# Variants of a helical minibinder against a DUF3052 domain-containing protein

The binder covered a patch of a bacterial DUF3052 domain-containing protein where strands presented valines and accessible backbone groups, bordered by helices and loops bearing lysines and arginines. All structures and binding effects described here were predicted by computation, and none was measured at the bench.

Target sequence: MPGYSGTPLIKKLGITPSMKVLLFNAPAAYFDWLITDIRPQLVKKPARETPHFVHAFVTSASQFIAIFKDLVAIYKANPTVIIWVSWYKKSAGIATDVTEDTIRNYALQHDLVDVKVCAVSDQWSGLKLVVRKELRGR

Starting binder, 79 residues: QEIDYEQVEEEFEDMYEELKSEKARKALWKFRRRFNEFLDNHPEDNSKARRIFRRFKRLFRKYGNRLTEELVDEIFEEE

This is the structural model for those sequences.
């Protein structure tokens, strides 16, 4: 958990009880980091349910690009979706070709814009992406 | 007196869209990262958070596309 006096992770991410949540490659500990049990909110049929909230964990640029195709389908169906993408912190000491800039630059080349960054755990950072304001309902 | 996080996120998006310089955009992202870290580490210090954000908004208004990472660093060094 980031800091004992810090804001709870579930609040930093913006998960609310009414949201349908879709996870990509989330570590098992994800549910421990949140403390609040969100398992009842998980999307059970991804092909048929449009989530309100997505959190993808990526370890390579190629994995991120592959997942992004699914993200496009999601945000076209729901332009108000909250999307978090997480990558390993440099301090985690794990080799990776994905950084905050990797995620941001690719998202900005498409319909998304980054609006927030935070630590998700000791090893993972997260970047919050939303559909650009002009596309959400001009 | 709490920070309105949704408003802050909206303002960061507006600032990004207003800027045309990559140097200034990098400075914006640096401020956002450090500001988010401050909020996470000092959740009850709303007055200081508002002061930090207000100082950044003044820099943004003054410099626009001339904003630099060094100017952002000065905000946090003076606190």
């Amino acid at each position: 958990m980031p800091g004992y006096s810090g804001t709870p992770l579930i609040k930093k991410l913006g998960i609310t009880p009414s949201m349908k949540v879709l996870l990509f490659n989330a570590p098992a500990a994800y549910f421990d980091w949140l403390i609040t049990d969100i398992r009842p909110q998980l999307v059970k049929k991804p092909a048929r349910e449009t989530p309100h909230f997505v959190h993808a964990f990526v370890t390579s640029a190629s994995q991120f690009i592959a997942i992004f195709k699914d993200l496009v389908a999601i945000y076209k169906a729901n332009p108000t979706v909250i999307i978090w993408v997480s990558w390993y912190k440099k301090s985690a000491g794990i080799a990776t070709d994905v950084t905050e800039d990797t995620i941001r630059n690719y998202a900005l080349q498409h319909d998304l814009v980054d609006v927030k960054v935070c630590a998700v755990s000791d090893q993972w950072s997260g970047l919050k992406l939303v559909v650009r304001k002009e596309l959400r309902g001009r | 007196q709490e920070i309105d996080y949704e408003q802050v996120e909206e303002e960061f998006e507006d600032m990004y869209e207003e800027l045309k310089s990559e140097k200034a955009r990098k400075a914006l992202w640096k401020f956002r990262r450090r500001f988010n870290e401050f909020l996470d580490n000092h959740p009850e210090d709303n007055s200081k958070a508002r002061r930090i954000f207000r100082r950044f908004k003044r820099l943004f208004r003054k410099y626009g596309n001339r904003l630099t990472e060094e100017l952002v660093d000065e905000i946090f060094e003076e606190e």

On binder helix 1, E9, E10, E13, D14 and E17 formed an acidic face opposite target K128, R132, K133 and R136. Helix 2 ran from target R104 across the strand residues D114 to V117 and on to K12.

## D40S

Predicted affinity was far lower with D40S. In helix 2, the aspartate had rested against target K12 and formed a salt bridge with it, whereas the serine variant could not be placed reliably. Losing the charge may have contributed, but the cause remained uncertain.

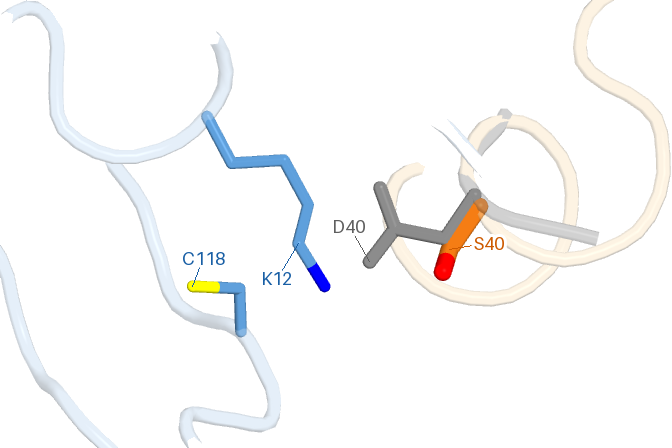
D40S is overlaid on the earlier pose, with the old side chain gray, the new one orange and target K12 and C118 blue. Here and below, any dashes link polar atoms that lie close in one sampled model; the discussion ignores those that don't recur across predictions.

## N36Y

N36Y, also in helix 2, greatly reduced predicted binding. Asparagine had touched target V117 and hydrogen-bonded to its backbone. No dependable arrangement emerged with tyrosine, whose long aromatic side chain probably could not reproduce the short amide's bond.

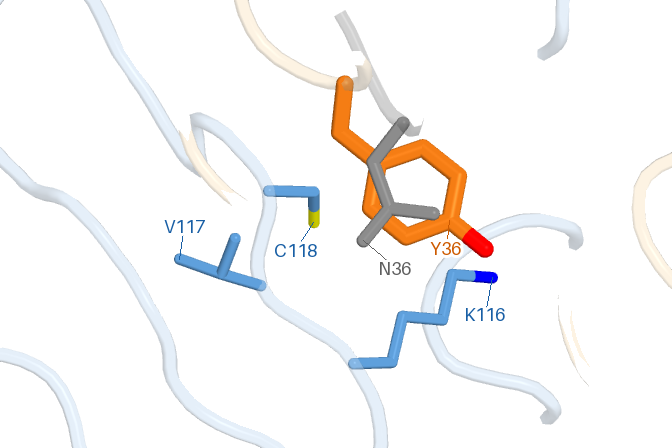
N36Y is shown with target K116, V117 and C118.

## W29R

The helix 2 mutation W29R gave much lower predicted affinity. Tryptophan had lain against target R104 and L108. Arginine kept only R104, bringing like charges together, and binder N36 lost its hold on target V117. Repulsion and the missing ring were both plausible causes.

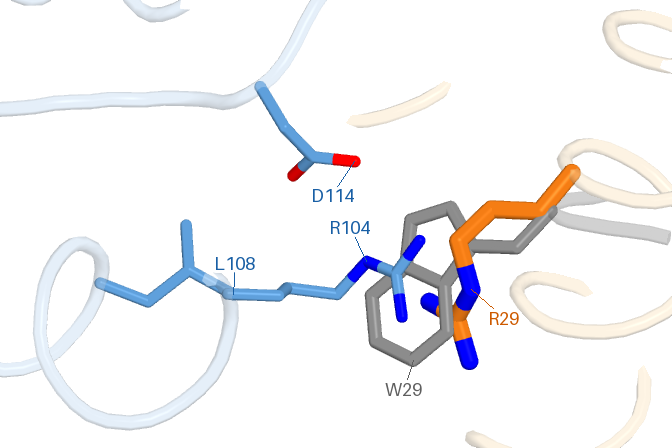
W29R is shown with target R104, L108 and D114.

## E17A and R32E

Together, E17A and R32E sharply reduced predicted binding. E17 in helix 1 had paired with target R132, while R32 in helix 2 had touched target V115 and engaged both the charge and backbone of D114. The variant had no trustworthy placement. A glutamate facing D114 might be repelled, but neither mutation was tested alone.

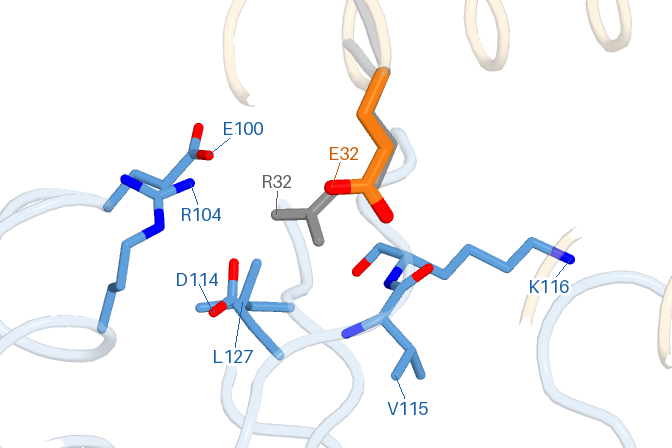
R32E is overlaid on the earlier pose near target R104, D114 and V115.

## L39V and A49I

Predicted binding improved with L39V and A49I, and this variant became the running best. Position 39 in helix 2 only grazed target T7 before and after, and position 49 in helix 3 had no lasting target contact. Binder D40 gained a backbone hydrogen bond to T7 and lost its salt bridge to target K12, suggesting that this bridge was dispensable. Altered packing within the binder may have shifted helix 2, though the credit could not be divided between the mutations.

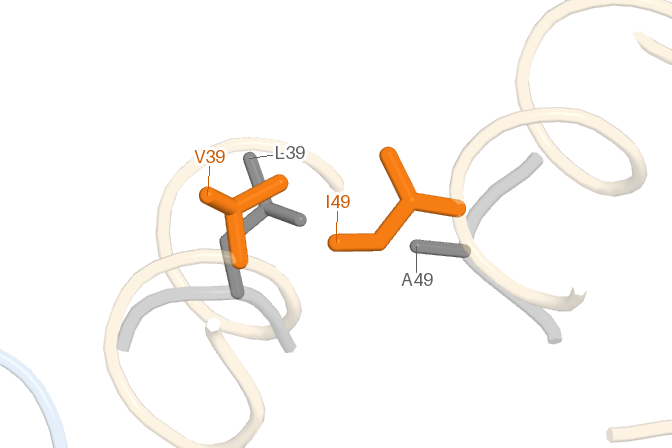
L39V and A49I are shown with no target residue close enough to draw.

## E17L and N36L

Combining E17L with N36L left predicted affinity far below the running best. Leucine could supply neither the charge that E17 had offered target R132 nor the amide that N36 had offered the V117 backbone. Either loss could have mattered, and the new complex was too uncertain to interpret.

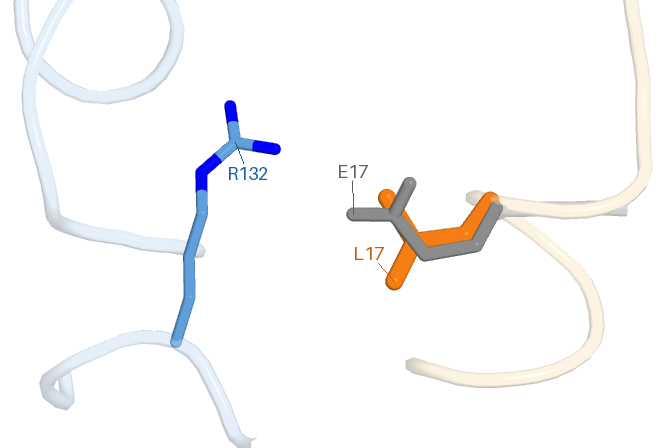
E17L is overlaid on the earlier pose beside target R132.

## W29Y

With W29Y, predicted binding was greatly reduced. Tyrosine still leaned on target R104, and binder R33 lost a seemingly unfavorable approach to that arginine, so the contacts did not explain the drop. Tryptophan's broader ring may have covered R104 better.

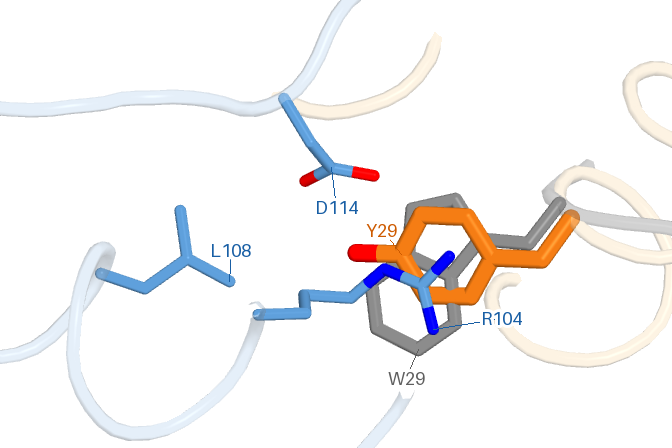
W29Y is shown with target R104, L108 and D114.

## E11Y and E13V

The helix 1 pair E11Y and E13V made predicted affinity much lower. Neither residue at position 11 engaged the target steadily. Valine at 13 still touched target V113 but gave up glutamate's salt bridge to R136 and its packing and backbone hydrogen bond with K133. Those losses were the likelier explanation, although E13V was not isolated.

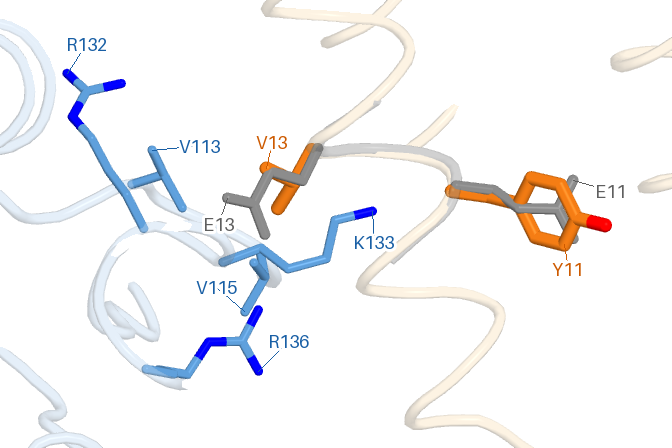
E13V and E11Y are shown with target V113, K133 and R136.

## Y5Q

Predicted affinity was higher with Y5Q, which joined L39V and A49I in the running best. Neither side chain at this early helix 1 position made a persistent target contact, leaving the gain unexplained. Glutamine generally favors helices more than tyrosine does, which may have helped.

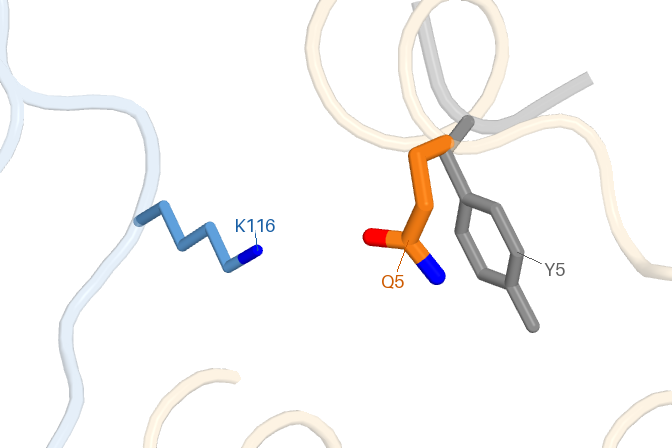
Y5Q is shown with target K116.

## S47E

S47E left predicted binding essentially unchanged and was not kept. Serine and glutamate both stayed off the interface in helix 3, where the added charge found no steady partner on the target.

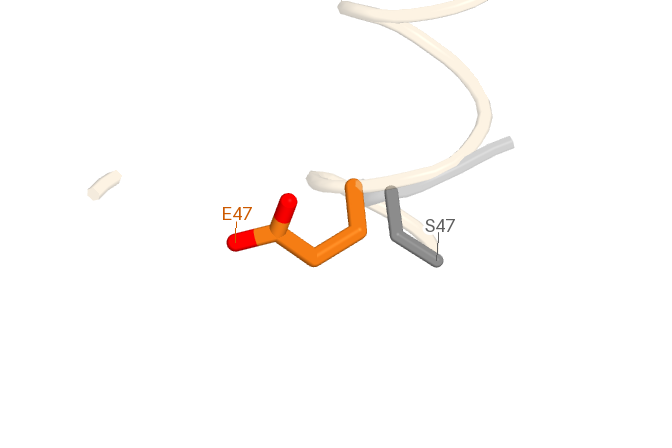
S47E is shown with no target residue within drawing range.

## N36Y and E44D

Predicted binding was severely reduced by N36Y with E44D. N36 had bonded to the backbone of target V117, while the loop residue E44 had made no regular target contact. The variant's position on the target was unresolved, as with N36Y alone, so the tyrosine was probably enough to explain the result.

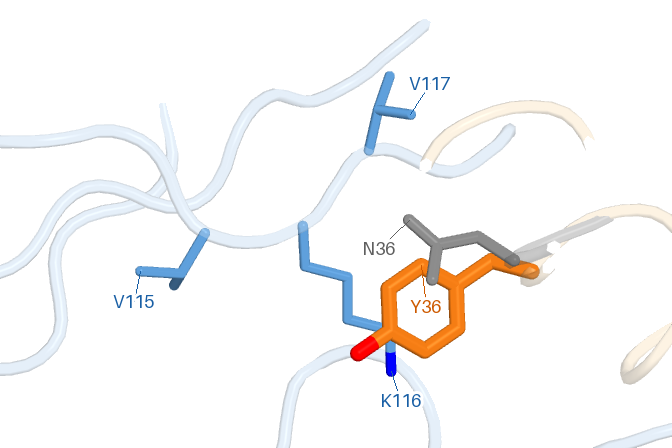
N36Y is overlaid on the earlier pose beside target V115, K116 and V117.

## R33H

Predicted affinity stayed about the same with R33H in helix 2, and the running best retained arginine. Histidine preserved the contact with target V117 but lost the salt bridge to E100, while binder N36 gained packing against V117. Either the bridge contributed little or the new packing offset its loss.

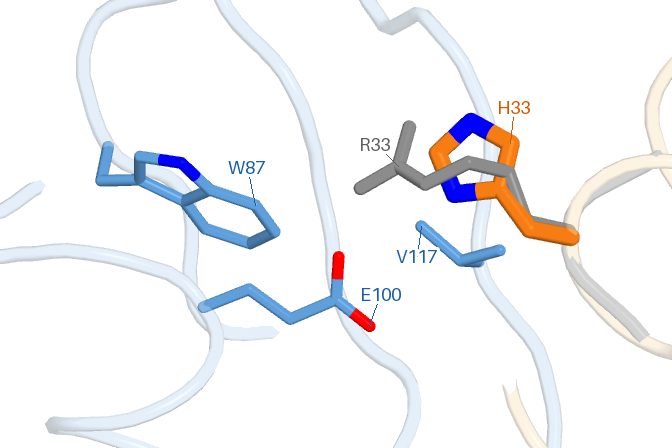
R33H is shown with target W87, E100 and V117.

## E11D and L71M

E11D with L71M improved predicted binding, and both entered the running best. One shortened an acidic side chain in helix 1, and the other put a more flexible hydrophobic residue in helix 4. Neither position held a target contact before or after, so an indirect effect through the binder's fold was possible but unproven.

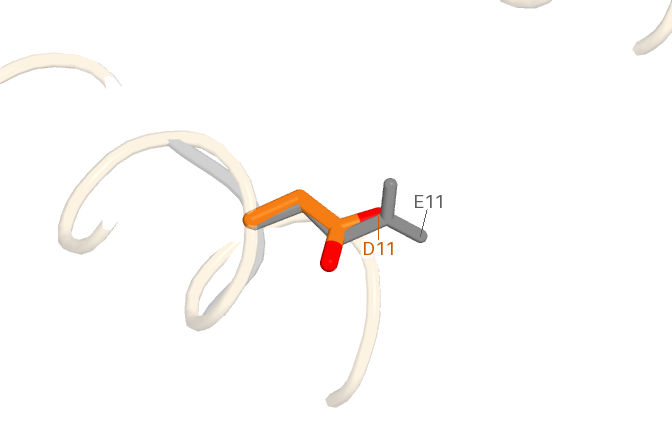
E11D is shown with no target residue near enough to include.

## S21G and W29Y

The variant carrying S21G and W29Y had lower predicted affinity. Loop position 21 remained off the interface, and tyrosine met target R104 as tryptophan had. The decline agreed with W29Y alone but was milder, a difference that could have come from glycine or from the mutations adopted in between.

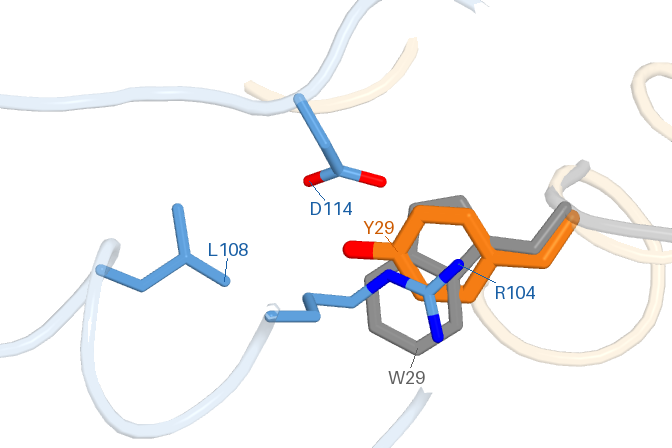
W29Y is shown beside target R104, L108 and D114.

## L28Y and N36Y

Pairing L28Y with N36Y in helix 2 strongly reduced predicted binding. Position 28 made no stable target contact in either form. Y36 lay against target K116 and V117, but its hydrogen bond went to the backbone of V115 instead of V117. Binder D40 regained its salt bridge to target K12 and lost its backbone bonds to T7. The bulky ring may have displaced this end of the helix, consistent with the large losses in the other N36Y variants.

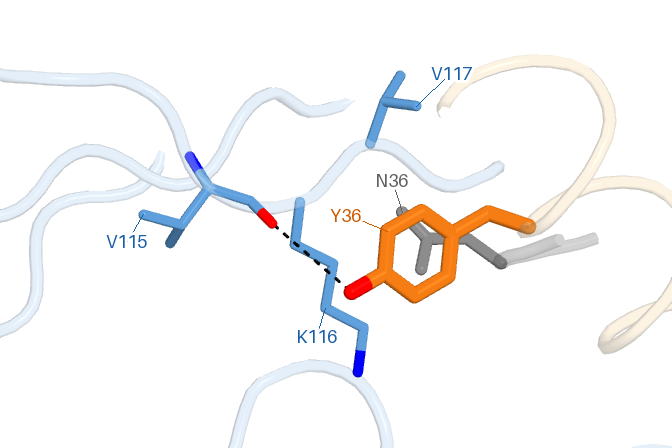
N36Y is shown with target V115, K116 and V117.

## W29R on the updated binder

Predicted affinity was again far lower with W29R. Arginine remained against target R104, replacing an aromatic contact with one between like charges, and binder E10 lost its salt bridge to target R136. The same outcome in both backgrounds suggested a local mismatch at R104.

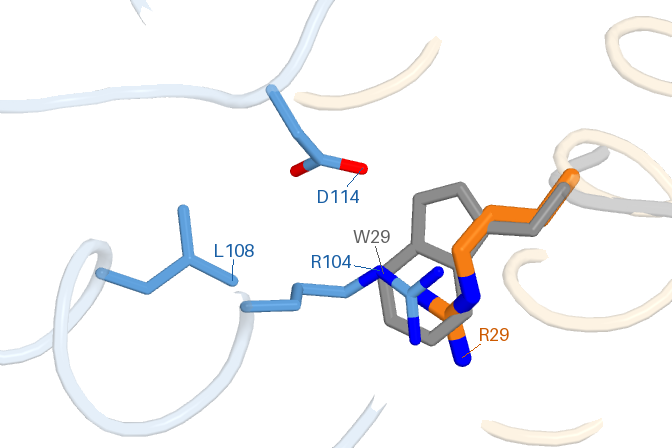
W29R is shown beside target R104, L108 and D114.

## Y5Q, E11D, L39V, A49I and L71M together

The best design overall carried Y5Q, E11D, L39V, A49I and L71M, and its predicted affinity was far higher than that of the start. Its interface was modelled with confidence.

Final binder: QEIDQEQVEEDFEDMYEELKSEKARKALWKFRRRFNEFVDNHPEDNSKIRRIFRRFKRLFRKYGNRLTEEMVDEIFEEE

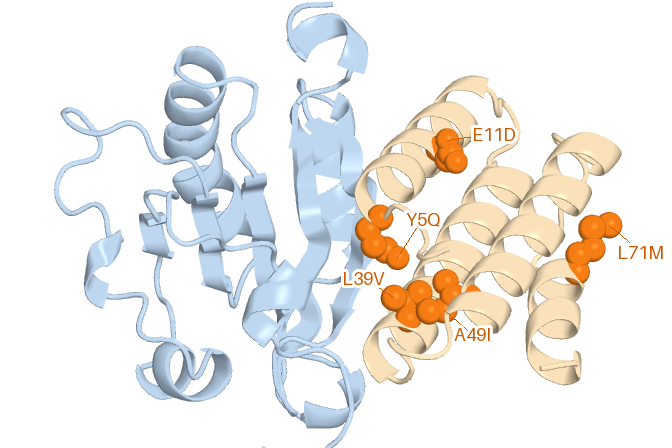
The final complex is shown with the target pale blue, the binder pale orange and side chains that differ from the start as orange spheres.

The predictions favored an acidic helix 1 facing the target's basic residues: binder E9 with K128, E10 with K133 and R136, D14 with K133, and E17 with R132. Binder E13 reached both R136 and the K133 backbone, and Y16 covered target L108. Variants that removed the charge at 13 or 17 fared much worse, though always alongside another mutation.

On helix 2, they favored tryptophan at 29 against target R104, arginine at 32 against D114, a small amide at 36 for the V117 backbone, and aspartate at 40 beside K12, with its own backbone bonded to T7. Position 33 accepted arginine or histidine. They argued against arginine or tyrosine at 29, tyrosine at 36, serine at 40 and, less directly, glutamate at 32 or leucine at 36. Every predicted gain kept the main interface side chains intact and changed positions with little or no target contact.